Mutating a minibinder against a DUF3846 protein

The target is a DUF3846 domain-containing protein from Muribaculaceae.

Target sequence: MKLLPDKAYLIKENGEICQIKPGNGTDFVLEEVQWYVAGFIEVVRLNNQQIMIVDEEGKFNKGHNVFATAIADLNNAIRGNDYIAGDAVICPSAMFR

Starting binder sequence: MREKAEKLVDRLYEIDPNDVEKILEVAGEALRLFRAATPEEKEEIKEVLRIIKEYAEKVIKENPDDEEEIIYYRKIFLKAVEYLIND

In silico complex, binder last:
Amino acid sequence: MKLLPDKAYLIKENGEICQIKPGNGTDFVLEEVQWYVAGFIEVVRLNNQQIMIVDEEGKFNKGHNVFATAIADLNNAIRGNDYIAGDAVICPSAMFR
Amino acid sequence: MREKAEKLVDRLYEIDPNDVEKILEVAGEALRLFRAATPEEKEEIKEVLRIIKEYAEKVIKENPDDEEEIIYYRKIFLKAVEYLIND
Repeated sequence: MKLLPDKAYLIKENGEICQIKPGNGTDFVLEEVQWYVAGFIEVVRLNNQQIMIVDEEGKFNKGHNVFATAIADLNNAIRGNDYIAGDAVICPSAMFR
Repeated sequence: MREKAEKLVDRLYEIDPNDVEKILEVAGEALRLFRAATPEEKEEIKEVLRIIKEYAEKVIKENPDDEEEIIYYRKIFLKAVEYLIND
């Protein structure tokens, strides 16, 4: 479980972190990321190079993603007591346009 | 349940603080153990999590000149543990 800035990762709600790759080899299509997060997506910008993709309605029906929340918090990508729910994808901005 | 959590502390103390992948694996196991626990077991696990938190804080405080990427992963670990304690 090594988080490289040019790779994509699935940060699971249960604390598992898995490297993932776009099916076409270059960038994720919308249906792929919707499948990973199990819902319609919201994009959270982490920094100039990376984004986090989450379920836009995850807080209503999914549990707190402790690792994803910690990552977003440390990048100042969420405010105060906000949090990430459900599985999350972290990837370079270029992998999801 | 407490015994499993205390074994995680032992593993954490044996892991090289620069091996951030293994440190995050310990945090993941702690999360899964915490989530599987009853409310009473969760309180026992929180006592162990506070020991883990203090260890992480000490490592970060004592190694301010380590590589920024390693420090970042140590902070992810610490923040995750804090969320579990405050759950």

All structures and binding outcomes here are computed predictions, untested by experiment.

The first step mutates binder Glu25 to Leu, Leu31 to Gly and Arg32 to Pro, and predicted affinity falls sharply. Gly31 nearly loses contact with target Asn14, Pro32 lacks the arginine's hydrogen bond to that residue's backbone, and Leu25 finds no lasting partner. Glycine and proline may also destabilize the helix they share. The starting binder remains the best design so far.

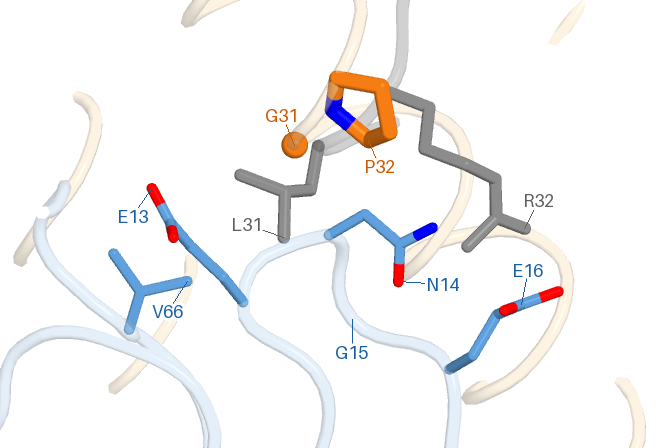
Binder Leu31 to Gly and Arg32 to Pro near target Asn14 and Val66, with old side chains gray, new ones orange and target residues blue. The close-ups each come from a single predicted structure, whose polar contacts are dashed; the discussion ignores those that don't recur across predictions.

Next, binder Glu40 to Lys leaves predicted affinity about the same. Neither side chain engages the target from this site in the third helix. A salt bridge appears elsewhere, between binder Glu69 and target Lys2, without evident benefit, and the mutation is dropped.

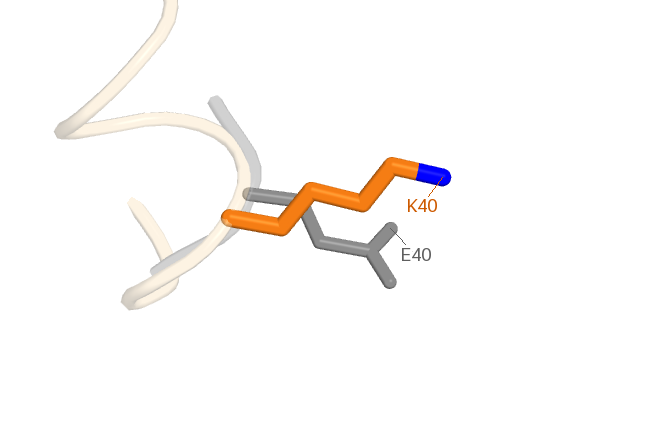
Binder Glu40 to Lys, with no target residue close enough to draw.

With binder Glu21 to Leu and Ile76 to Gly, predicted affinity falls steeply. Leu21 still meets the target's N-terminus, but Gly76 gives up the isoleucine's packing against target Ile71 and Leu74. Hydrogen bonds to the backbone of target Lys2 and Leu3 also vanish, though one forms to Met1. The emptied hydrophobic contact is a plausible cause, and neither mutation is kept.

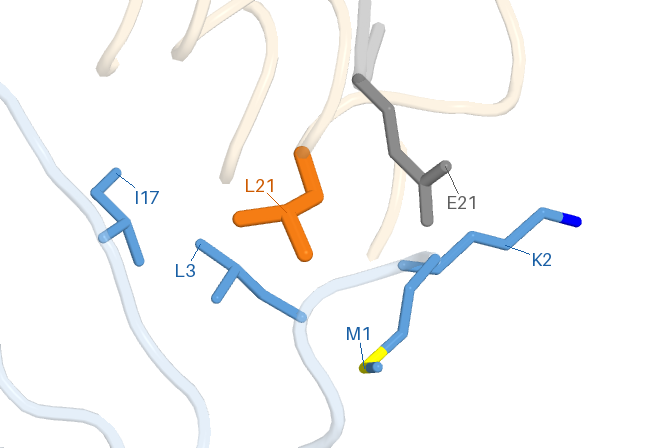
Binder Glu21 to Leu beside target Met1, Lys2, Leu3 and Ile17.

Mutating binder Asp16 to Glu, Leu24 to Phe and Ala80 to Met lowers predicted affinity. Position 16 lies in a loop off the interface. Phe24 presses against target Phe67 and Met80 reaches both Val66 and Phe67, while binder Glu21 loses its packing with target Lys2. The added bulk may crowd the area around Phe67, and the set is discarded.

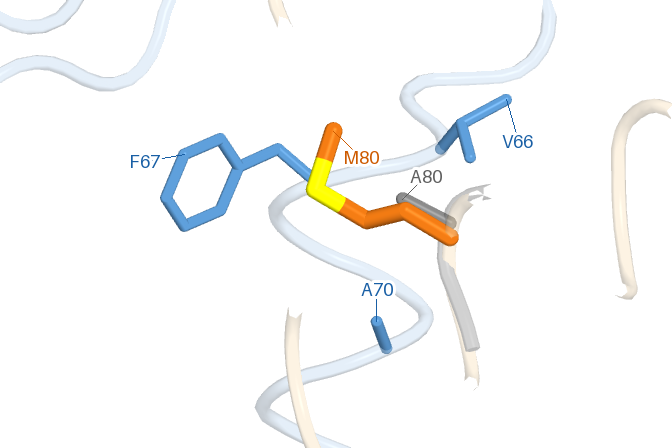
Binder Ala80 to Met beside target Val66, Phe67 and Ala70.

The next step is binder Tyr73 to Met, and predicted affinity rises. The tyrosine, in the fourth helix, rests against target Leu3 and hydrogen bonds to its backbone, whereas methionine lies along Lys2. A slimmer side chain may fit this end of the target more easily, even without the hydrogen bond. The Met73 binder becomes the best design so far.

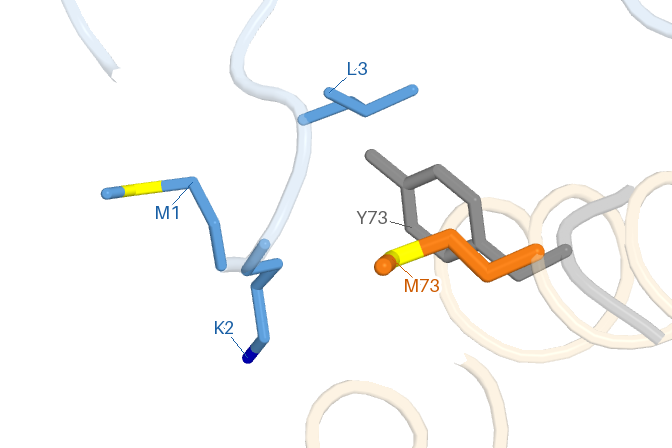
Binder Tyr73 to Met beside target Met1, Lys2 and Leu3.

On that background, binder Leu84 to Ala makes predicted affinity fall. Both side chains only graze target Val66, so the effect may be indirect. Binder Ala80 and Tyr83 gain contact with Val66, while binder Leu31 and Met73 part from target Asn14 and Lys2, respectively, suggesting a shift in how the binder sits. Leu84 stays.

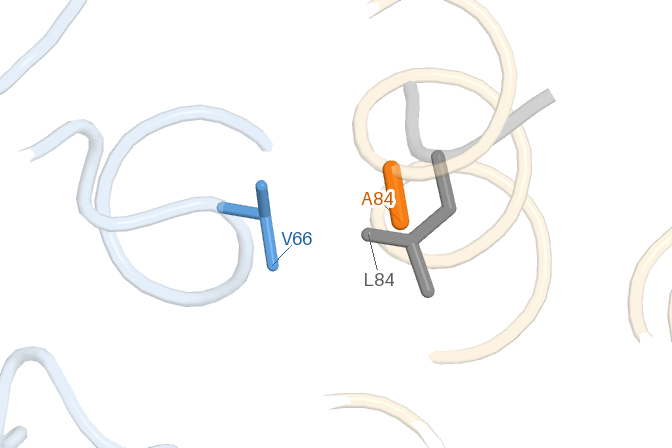
Binder Leu84 to Ala beside target Val66.

Binder Leu24 to Met and Leu31 to Met together leave predicted affinity essentially level. Position 24 still meets target Phe67, and position 31 keeps target Val66 while trading Asn14 for Gly15. Methionine seems a comparable hydrophobic filler at these sites, and the leucines are retained.

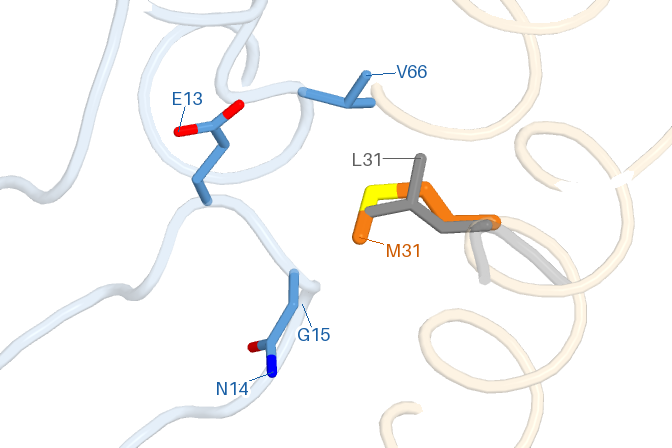
Binder Leu31 to Met among target Glu13, Asn14, Gly15 and Val66.

After binder Arg74 to Thr and Ala80 to Gly, predicted affinity falls a long way. The binder can no longer be placed reliably on the target, so there are no new contacts to interpret. Beforehand, Arg74 has no stable target partner, while Ala80 touches target Phe67. Losing that methyl group and loosening the helix could matter, but the pair cannot be separated, and both are rejected.

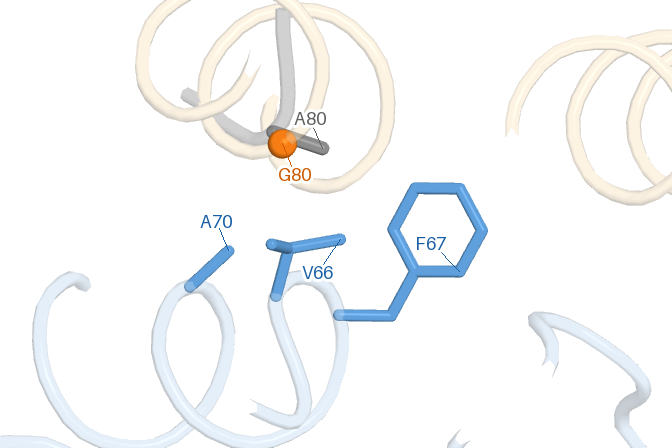
Binder Ala80 to Gly with target Val66, Phe67 and Ala70.

Binder Lys75 to Phe and Lys79 to Tyr come next, and predicted affinity falls. Both rings contact target Leu74, and Tyr79 preserves packing with Ala70 and Asp73. A neutral tyrosine cannot replace the salt bridge from Lys79 to target Asp73, however, which probably contributes to the decline. Both lysines stay.

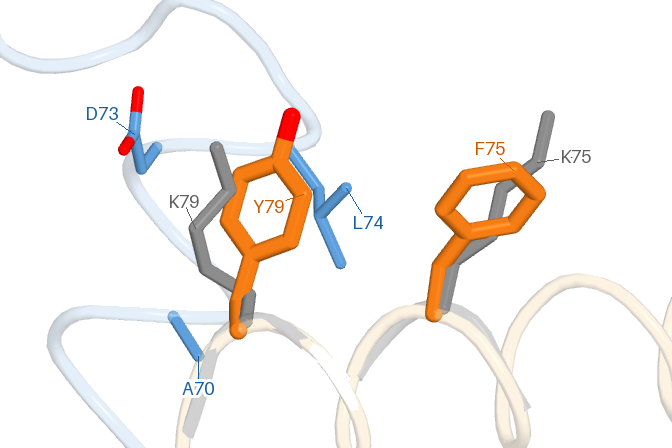
Binder Lys79 to Tyr and Lys75 to Phe beside target Ala70, Asp73 and Leu74.

Combining binder Leu31 to Phe, Arg32 to Gln and Arg35 to Glu brings a large fall in predicted affinity. Phe31 holds target Val66 but loses Asn14, and Gln32 keeps only the hydrogen bond to the Asn14 backbone. Glu35 loses the arginine's hydrogen bonds to the backbone of target Glu13 and His64. A carboxylate cannot donate such bonds and may be repelled by Glu13. None of these mutations is adopted.

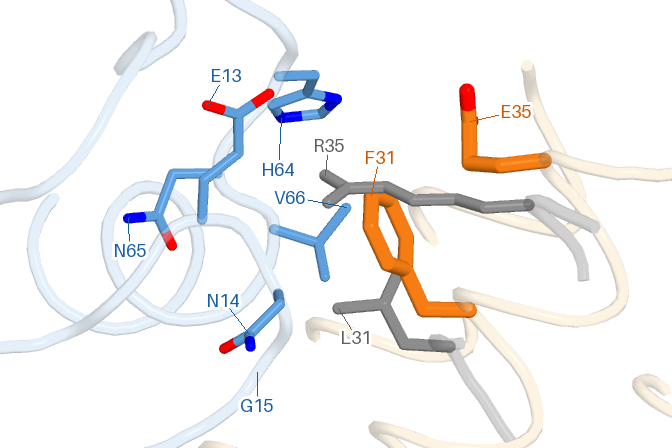
Binder Leu31 to Phe and Arg35 to Glu near target Glu13, Asn14, His64 and Val66.

With binder Tyr83 to His, predicted affinity holds roughly steady. Histidine keeps the hydrogen bond to target Asp73 and the contact with Thr69, exchanging His64 for Ala70. Either polar ring appears able to serve here, and the best design so far keeps Tyr83.

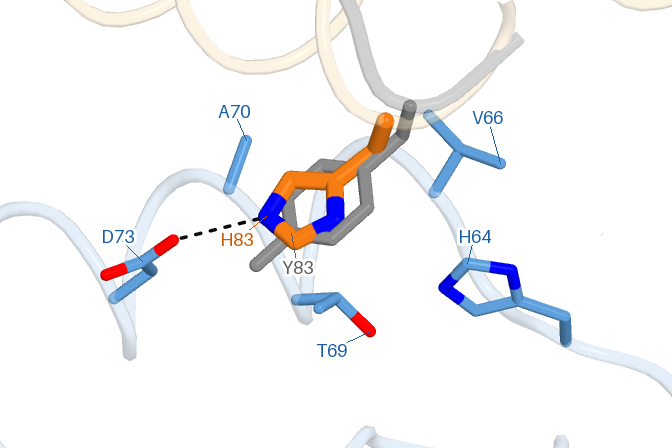
Binder Tyr83 to His near target His64, Thr69, Ala70 and Asp73.

The following step mutates binder Asn18 to Tyr, Leu31 to Ile and Glu67 to Asp, and predicted affinity rises. Positions 18 and 67 are loop sites without lasting target contacts. Ile31 retains target Asn14 and Val66 and adds Gly15 and Phe67. Binder Arg35, Ile76 and Leu84 also gain contacts with target Asn14, Phe67 and Val66, respectively. Isoleucine's branching may suit this surface, although the loop mutations could contribute. All three are carried forward.

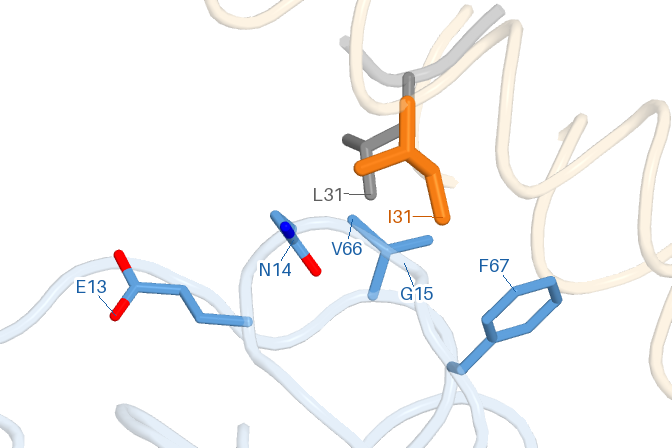
Binder Leu31 to Ile among target Asn14, Gly15, Val66 and Phe67.

Shortening binder Glu21 to Asp makes little difference to predicted affinity. Aspartate keeps the packing and backbone hydrogen bond with target Met1 and adds a bond to the Lys2 backbone. An extra bond at a potentially mobile chain end may be worth little, and Glu21 remains.

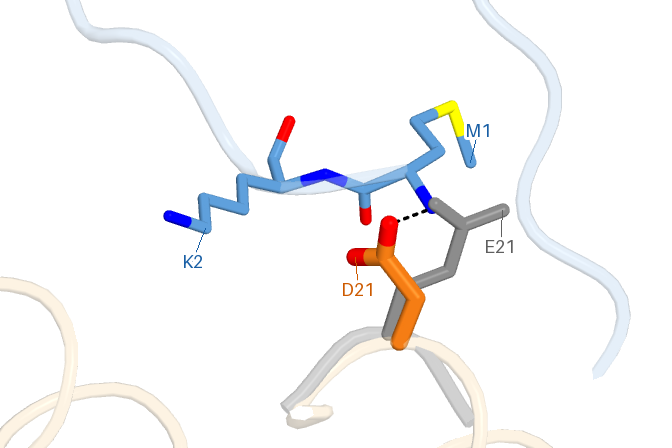
Binder Glu21 to Asp beside target Met1 and Lys2.

When the mutation is binder Gly28 to Met, predicted affinity falls. Glycine only skims the target, whereas methionine settles against Gly15, Glu16 and Phe67. In exchange, binder Ile31 loses contact with target Asn14, and binder Arg32 and Glu21 lose their hydrogen bonds to the target backbone. The long side chain may wedge the surfaces apart, and Gly28 is retained.

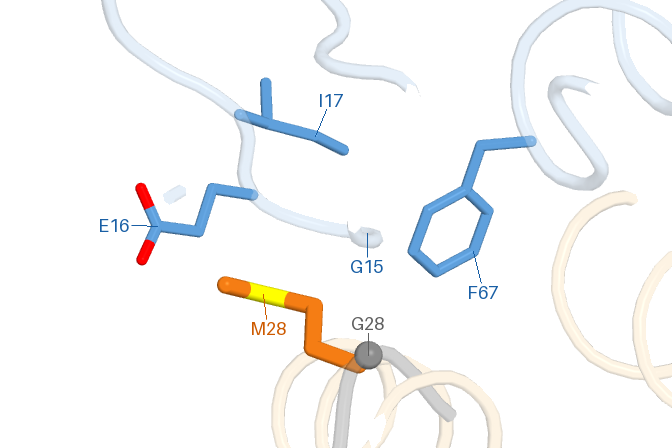
Binder Gly28 to Met near target Gly15, Glu16, Ile17 and Phe67.

The next step mutates binder Lys58 to Arg, and predicted affinity is essentially unchanged. This site lies in the third helix, where neither side chain makes lasting contact with the target. Exchanging one positive charge for another away from the interface probably disturbs little, and the best design so far keeps Lys58.

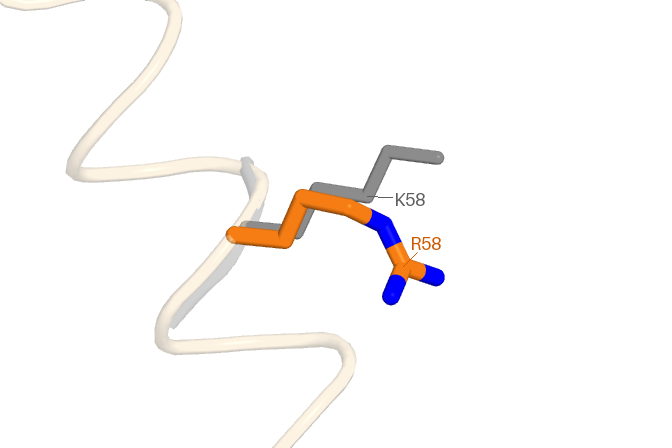
Binder Lys58 to Arg, with no target residue near enough to show.

Pairing binder Ala27 to Gly with Met73 to His raises predicted affinity. Gly27 has less contact with target Phe67 than alanine does. His73 keeps the methionine's contacts with target Lys2 and Leu3 and adds a hydrogen bond to the Leu3 backbone, while binder Glu69 forms a salt bridge with Lys2. Histidine may offer tyrosine's hydrogen bonding in a smaller ring, though Gly27 could also help the fit. Both mutations are kept.

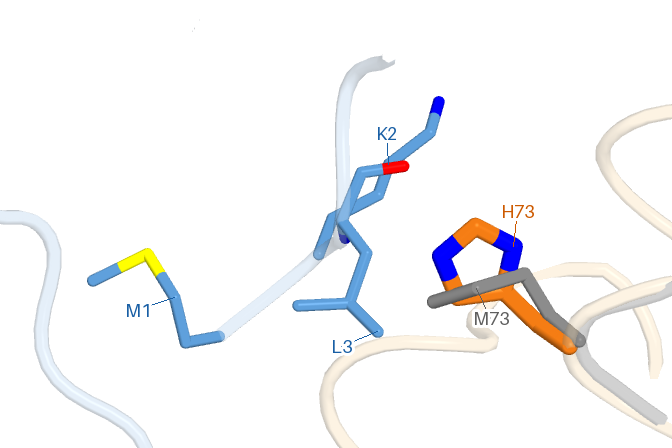
Binder Met73 to His beside target Met1, Lys2 and Leu3.

This last design is the best overall, with predicted affinity far above that of the start. Its net mutations are Asn18 to Tyr, Ala27 to Gly, Leu31 to Ile, Glu67 to Asp and Tyr73 to His.

Final binder sequence: MREKAEKLVDRLYEIDPYDVEKILEVGGEAIRLFRAATPEEKEEIKEVLRIIKEYAEKVIKENPDDDEEIIYHRKIFLKAVEYLIND

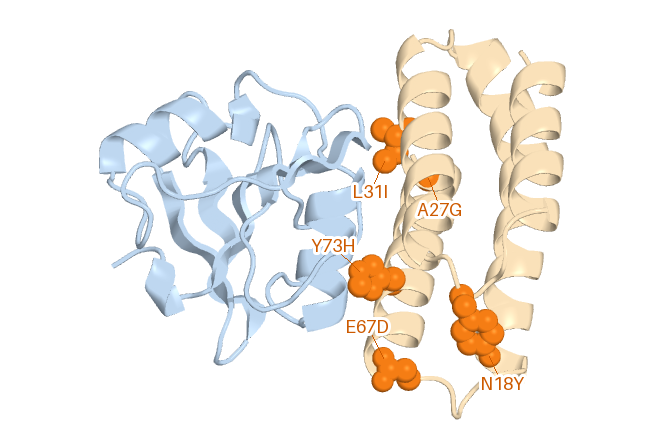
The final complex, with the target pale blue, the binder pale orange and side chains that differ from the start as orange spheres.

The predictions favor a binder whose second and fourth helices cover target Val66, Phe67, Ile71 and Leu74 with medium-sized aliphatic side chains: Leu24, Ile31, Ile76 and Leu84. Between these, they favor small residues at binder positions 28 and 80, glycine and alanine respectively.

Around this hydrophobic center, the favored contacts are polar. Binder Arg32 and Arg35 donate hydrogen bonds to the target backbone at Asn14 and Glu13. Target Asp73 pairs with a positive charge at binder position 79 and a hydrogen-bonding ring, tyrosine or histidine, at 83. At the target's N-terminus, the best design uses binder His73, introduced alongside Gly27, with acidic residues at 21 and 69.

The predictions argue against enlarging binder Gly28 to Met or trimming Leu84 to Ala. Less directly, because these come in combinations, they disfavor glycine at 31, 76 or 80, proline at 32, phenylalanine at 24 or 31, methionine at 80, and losing the positive charge at 35 or 79. New contacts appear most useful when they leave the existing ones intact.